Student: The target is protein-disulfide reductase.

Target sequence: DKVVGLYFSAHWCPPCRQFTPVLRDFYGELEDSGEFEVVFVSFDRSEADLKKYMDEAHGDWYYVPFGSPKIQELATKYGVSGIPALIIIKGDGKEITKNGRADVQGKPPKAALSAWKAA

Starting binder: GPPSKYRKVFPVEILETFSDELLELFLEIVGERIENGKDLSPAERERLRRIYRQIREILERNARERAQ

Folding the sequences together gives this model.
Amino acid sequence: DKVVGLYFSAHWCPPCRQFTPVLRDFYGELEDSGEFEVVFVSFDRSEADLKKYMDEAHGDWYYVPFGSPKIQELATKYGVSGIPALIIIKGDGKEITKNGRADVQGKPPKAALSAWKAA
Amino acid sequence: GPPSKYRKVFPVEILETFSDELLELFLEIVGERIENGKDLSPAERERLRRIYRQIREILERNARERAQ
């Protein structure tokens, strides 16, 4: 089964800039397994800022296009009020946890993935 | 560094397990990349078009099944 991390973040946000390279390294450990994917949901205020942020700090993952109504729809659906936020969901859309950031910071990548899959 | 163009390929079998909501999200993601991806070769763009079509076919099939 595939686990997806919805990563709500922005370049103007200092704690986001601090967390993003941690998530990148975490993702890199799991990337070849094909079991974990990240989608960047940007609160940046221009497409240029979004792209610059990805170029400087992000892993090789997906992003929601700048200007998409899905940015706010996802933020509302998952109750995101502050960034950085990493919401972990299963491929069928079930929310596993809103505490993905803490899991990334506090667990080895394979252990975190195993816990998410077992949820 | 900026992401490589092709490493992020979902196998079709994985796409079949995704909810319609997640498939619609990836449809938008892939569609934007096809239209506006400046670094795509024609072969890369055609591969993304194939993925886009696969997602659409799954969504259309799911919609038909709900209507029955």

Tutor: Every structure here is a computed model, and every binding outcome is a prediction rather than a measurement.

Student: What does E21D do to the starting binder?

Tutor: Predicted affinity is about the same. In binder helix 2, E21 forms a salt bridge with target K77, while the shorter aspartate makes no lasting contact, so the bridge seems dispensable. The start remains the incumbent, our best design so far.

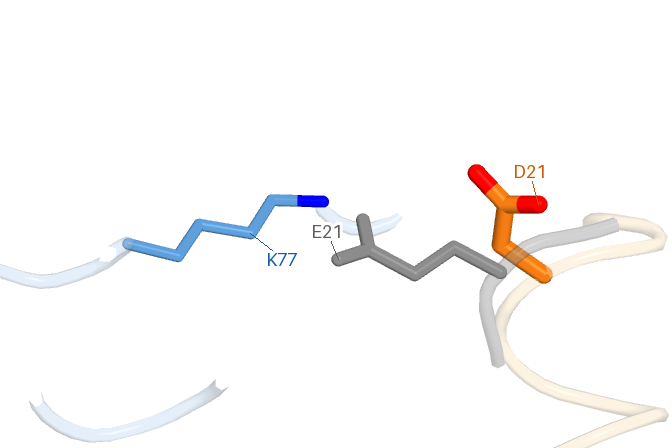
E21D near target K77, with the old side chain gray, the new one orange and target residues blue. Dashes in these pictures mark polar contacts in a single prediction; the text goes by what most predictions agree on, which may be fewer bonds.

Student: What about S4K+F10Y+F26L?

Tutor: Predicted affinity decreases, so the incumbent stays. Originally, loop residue S4 grazes target D60, loop residue F10 lies against target K2 and Y62, and F26 in helix 2 covers target V39 and Y62. The mutant cannot be placed reliably. Losing the ring at 26 may weaken hydrophobic packing, but any of the mutations could be responsible.

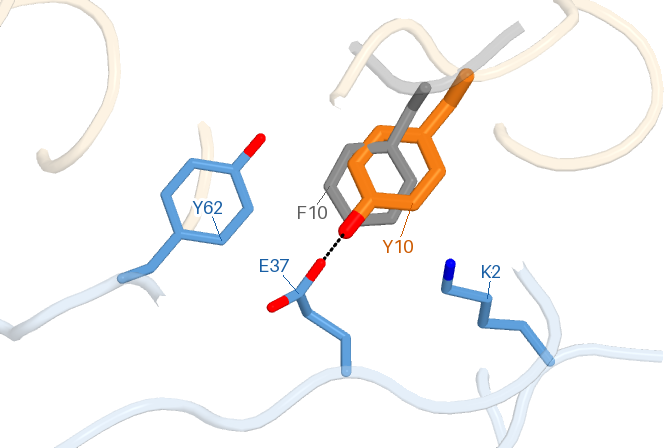
F10Y with target K2, E37 and Y62.

Student: And K8Y?

Tutor: There is little change in predicted affinity, and it is not kept. The loop lysine pairs with target E37, hydrogen-bonds to Y27 and the D60 backbone, and rests on Y62. Tyrosine only brushes D60 and Y62, but new contacts may compensate: binder S4 reaches target E31 and D32, and binder Y6 also meets D32.

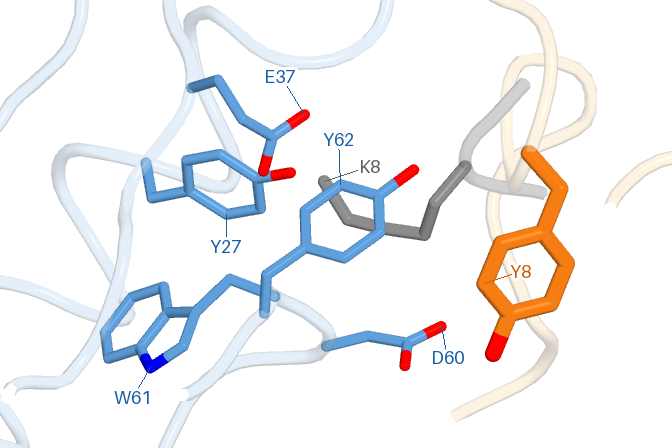
K8Y with target Y27, E37, D60 and Y62.

Student: How does F18Q fare?

Tutor: It decreases predicted affinity, so F18 stays. From the loop before helix 2, this ring sits against target K2 and G91. With glutamine, no dependable binding arrangement emerges, which suggests that a polar amide cannot replace the broad nonpolar surface.

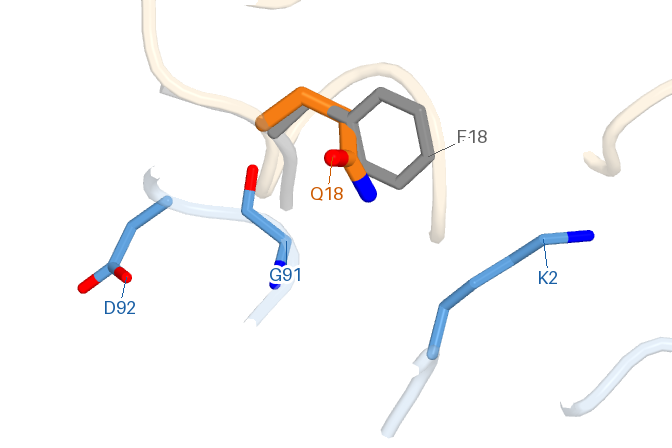
F18Q with target K2, G91 and D92.

Student: What happens with F10L?

Tutor: Predicted affinity increases greatly, making this the incumbent. Leucine keeps the contact with target K2 and gives up Y62. Meanwhile, in helix 2, binder L25 gains target V64 and binder I29 gains target V39. The smaller loop residue may let that helix settle closer against the hydrophobic strands.

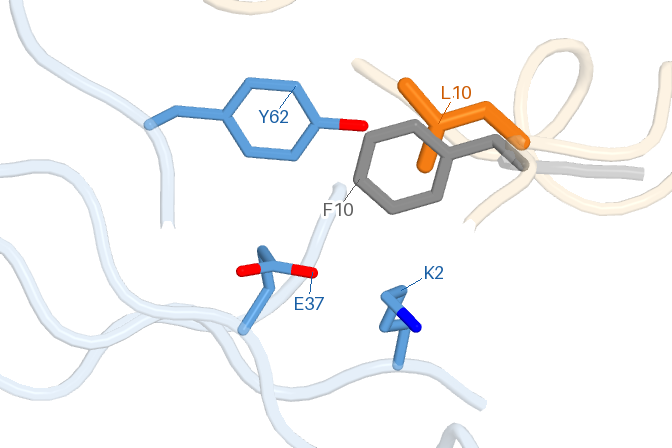
F10L with target K2, E37 and Y62.

Student: What does E21D do on this background?

Tutor: Predicted affinity holds level, and E21 stays. This time aspartate preserves the salt bridge to target K77, losing only the packing against it. Side-chain length seems to matter little here.

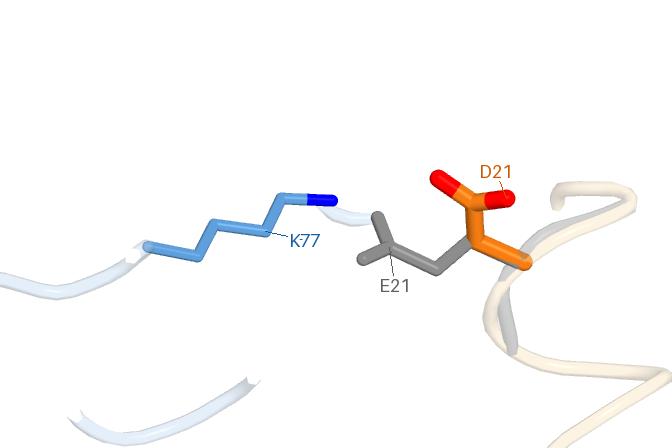
E21D with target K77.

Student: How about E32M?

Tutor: Predicted affinity decreases sharply, and the mutation is dropped. E32 in helix 2 rests on target P65, close to the like charge of target E47. Methionine keeps the P65 contact and removes that apparent repulsion, so the contacts do not explain the loss.

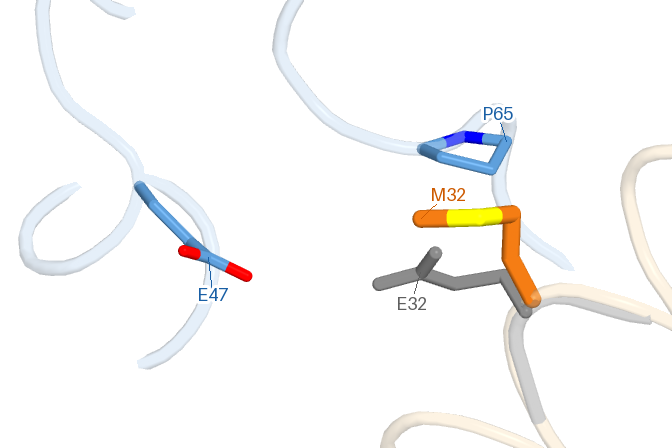
E32M with target E47 and P65.

Student: And E32H?

Tutor: Predicted affinity increases, and H32 joins L10 in the incumbent. Histidine removes the negative charge near target E47, retains P65 and adds Y63. Since methionine also removes the charge, the ring's fit against Y63 is the likelier explanation.

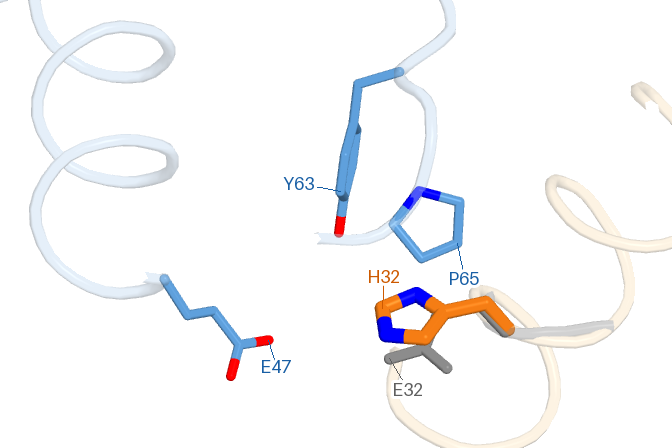
E32H with target E47, Y63 and P65.

Student: What does K8R do?

Tutor: It leaves predicted affinity essentially unchanged. In this incumbent, K8 has no persistent partner. Arginine forms a salt bridge with target D60, and its backbone hydrogen-bonds to target Y62. Such polar contacts may only repay the cost of shedding water and ordering a loop. K8 stays.

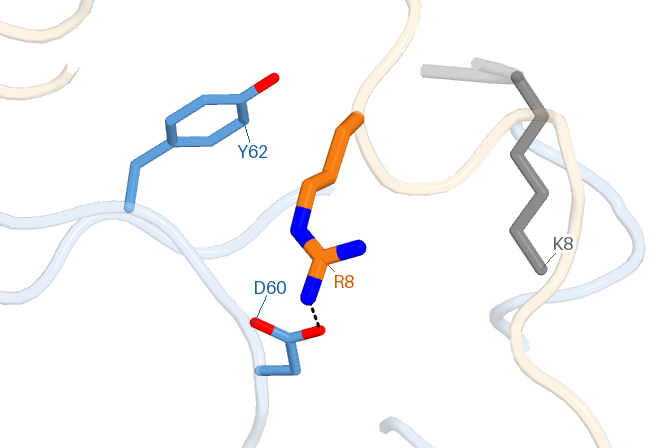
K8R with target D60 and Y62, the old binder overlaid on the new pose.

Student: What about K5N+S19R+I29F?

Tutor: A large decrease in predicted affinity leaves the incumbent in place. Before mutation, loop residue K5 skims target D60, while loop residue S19 shares a backbone hydrogen bond with target G91 and touches D92. I29 sits among target V39, Y62 and Y63. Phenylalanine might crowd that site, but the mutant's placement is uncertain and the effects cannot be separated.

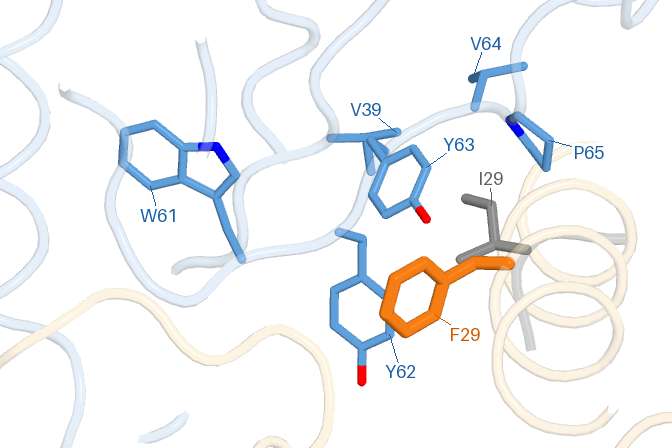
I29F with target V39, Y62 and Y63.

Student: How does I14D+E28N+H32V compare?

Tutor: Predicted affinity decreases steeply, so none is kept. In helix 1, I14 touches target D1 and K2; aspartate loses D1 but forms a salt bridge with K2. In helix 2, asparagine retains E28's contacts with target P65 and S68 but loses its bridge to K70. Valine loses histidine's contact with target Y63. The new bridge, and a hydrogen bond from binder K8 to target Y27, apparently cannot offset the combined cost.

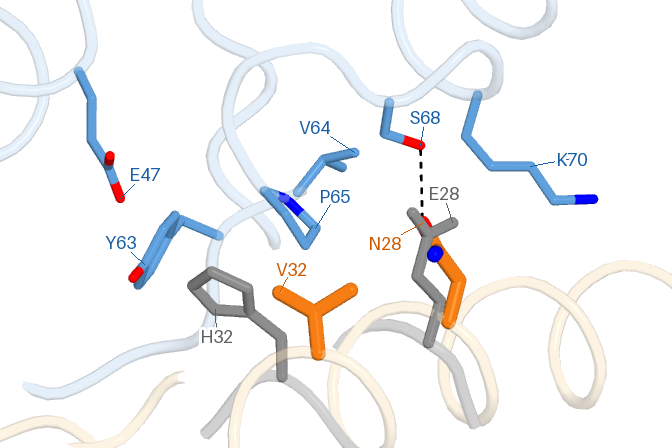
E28N+H32V with target Y63, P65, S68 and K70.

Student: And E28I alone?

Tutor: Predicted affinity hardly moves, and E28 stays. Isoleucine gives up the hydrogen bond to target S68 and the bridge to K70, but lies against P65 and K70. Nonpolar contact may compensate, or those polar bonds may be worth little.

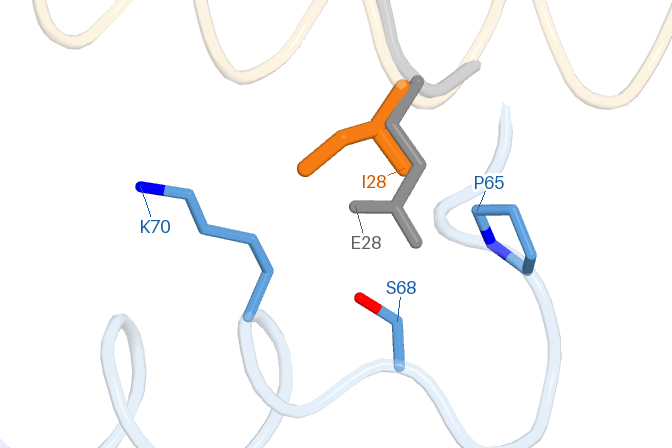
E28I with target P65, S68 and K70.

Student: What comes of S19W+L22N+I29L?

Tutor: Predicted affinity decreases greatly, with no convincing complex, and the incumbent stands. Binder S19 and helix 2 residue L22 normally meet target G91, where added bulk or polarity could disturb the fit. Leucine also changes the shape presented to target V39, Y62 and Y63. Which change matters most is unresolved.

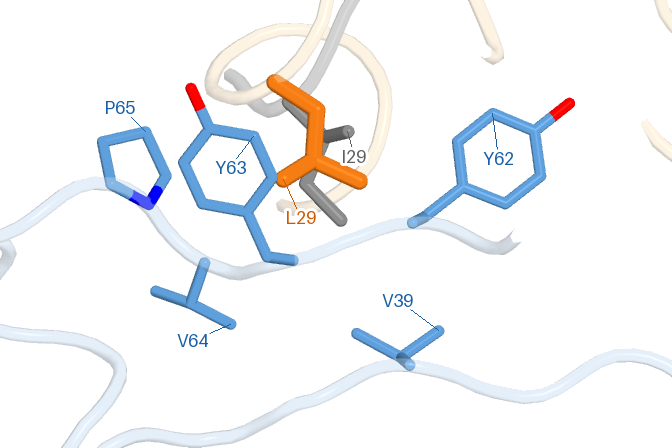
I29L with target V39, Y62 and Y63.

Student: What about R7S+I29M+I51Q?

Tutor: Predicted affinity increases, and all three enter the incumbent. Methionine keeps isoleucine's contacts with target V39, Y62 and Y63 and also reaches V64, while binder Y6 gains target M54, D60 and Y63. Loop position 7 and helix 3 position 51 have no stable target contact before or after. A long, flexible side chain plausibly suits this hydrophobic patch, but I29M cannot take sole credit.

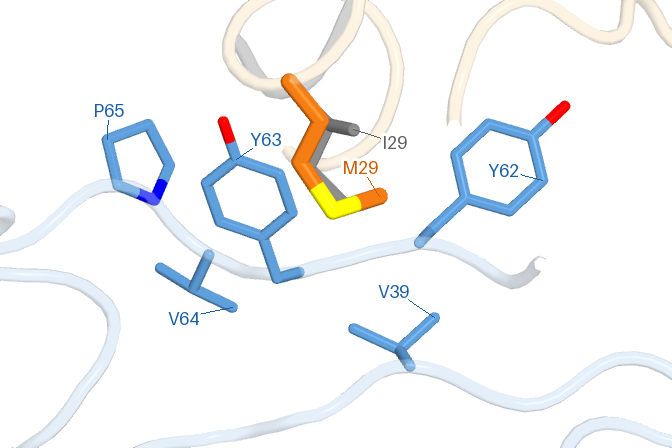
I29M with target V39, Y62, Y63 and V64.

Student: How does E28L fare?

Tutor: Predicted affinity is similar, so it is not adopted. Like isoleucine, leucine trades polar bonds to target S68 and K70 for packing against K70, keeping P65. Binder L25 also slips away from target V64, at no evident net cost.

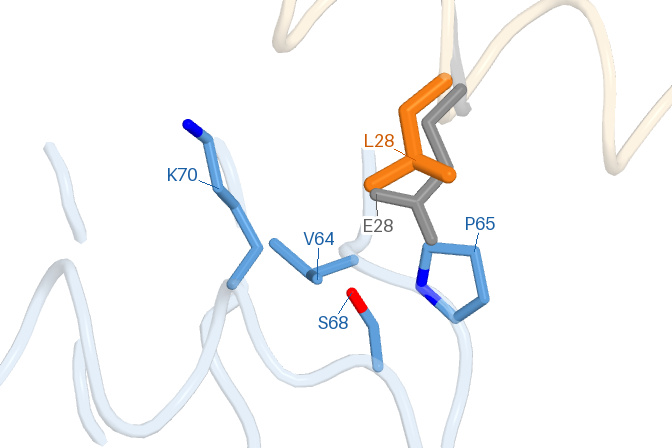
E28L with target V64, P65, S68 and K70.

Student: And E28S?

Tutor: Again predicted affinity is steady, and E28 remains. Serine only grazes target P65 and K70, and binder L25 again loses target V64. Since even a small side chain is tolerated, position 28 probably contributes little.

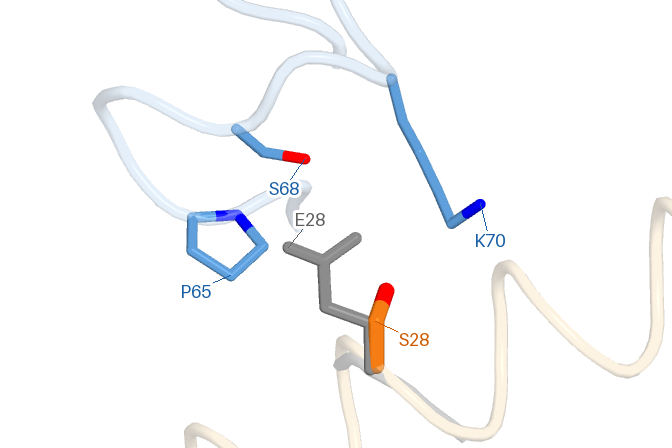
E28S with target P65, S68 and K70.

Student: What does F18S+L25I+E28W do?

Tutor: It sharply decreases predicted affinity and is set aside. In the incumbent, F18 covers target G91, L25 lies against target V64, K70 and L74, and E28 meets target P65, S68 and K70. The mutant has no trustworthy pose to compare. Given F18Q, losing the ring is a reasonable suspect, though branching at 25 or bulk at 28 could contribute.

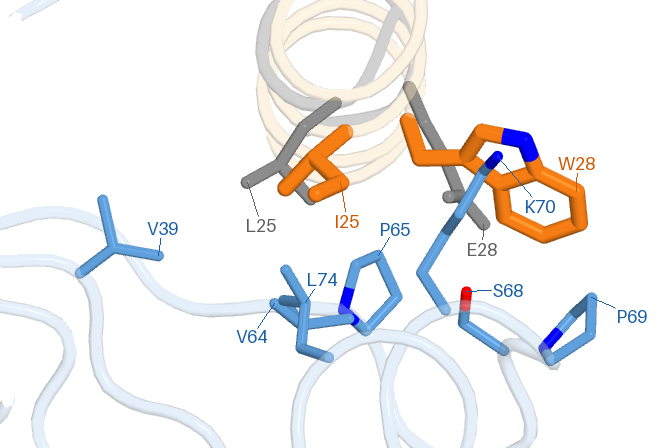
L25I+E28W with target V64, P65, S68, K70 and L74.

Student: How about L10Y+E24D+M29L?

Tutor: Predicted affinity decreases, so the incumbent holds. Tyrosine keeps target K2 and adds a hydrogen bond to E37, while D24 in helix 2 turns a glancing contact with target K70 into a salt bridge. Binder Y6, K8 and F18 gain contacts too. However, L29 loses target Y63, and binder L25 loses target V64 and K70. The lost packing may outweigh the gains, although no mutation is isolated.

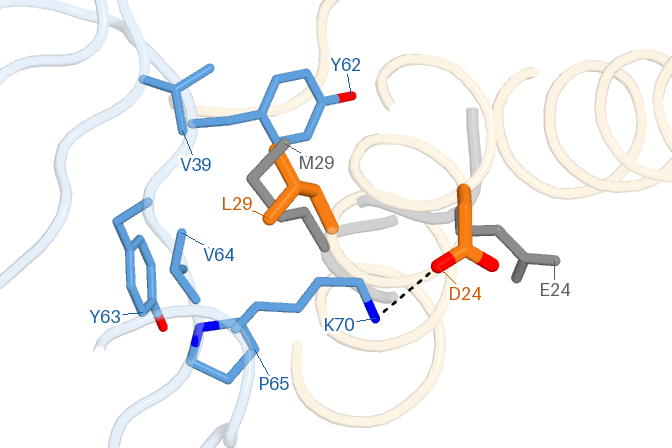
E24D+M29L with target V39, Y62, Y63, V64 and K70.

Student: And A43E?

Tutor: Predicted affinity is effectively unchanged, so A43 stays. Neither side chain engages the target from this position in helix 3.

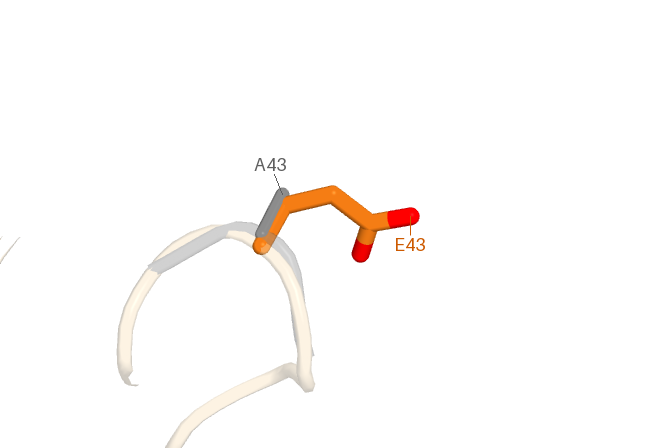
A43E, with no target residue close enough to draw.

Student: Which design is best overall?

Tutor: The incumbent carrying R7S+F10L+I29M+E32H+I51Q, whose predicted affinity is far higher than the start's.

Final binder: GPPSKYSKVLPVEILETFSDELLELFLEMVGHRIENGKDLSPAERERLRRQYRQIREILERNARERAQ

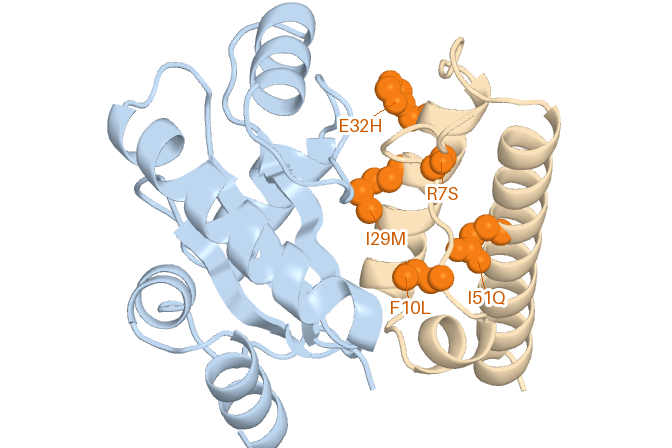
The final complex, with the target pale blue, the binder pale orange and side chains that differ from the start as orange spheres.

Student: What does this target want from a binder?

Tutor: The predictions favor a hydrophobic face on helix 2, with binder L25, F26 and M29 covering the patch around target V39, Y62, Y63, V64 and L74, though the evidence for each comes from combined mutations. Single mutations support leucine over phenylalanine at binder position 10, histidine at 32 against target Y63 and P65, and phenylalanine at 18 against target G91. Binder L22 and the S19 backbone also hold that target loop, while binder Y6 and K8 engage the region around target D60, with K8 tolerating replacement.

The salt bridges from binder positions 21 and 28 appear optional, and extra polar contacts do not reliably increase predicted affinity. The predictions argue against glutamine at 18 and methionine at 32 and, less certainly, against tyrosine at 10, bulky residues at 19, and leucine or phenylalanine at 29. Overall, they favor a close nonpolar fit over additional charge pairs.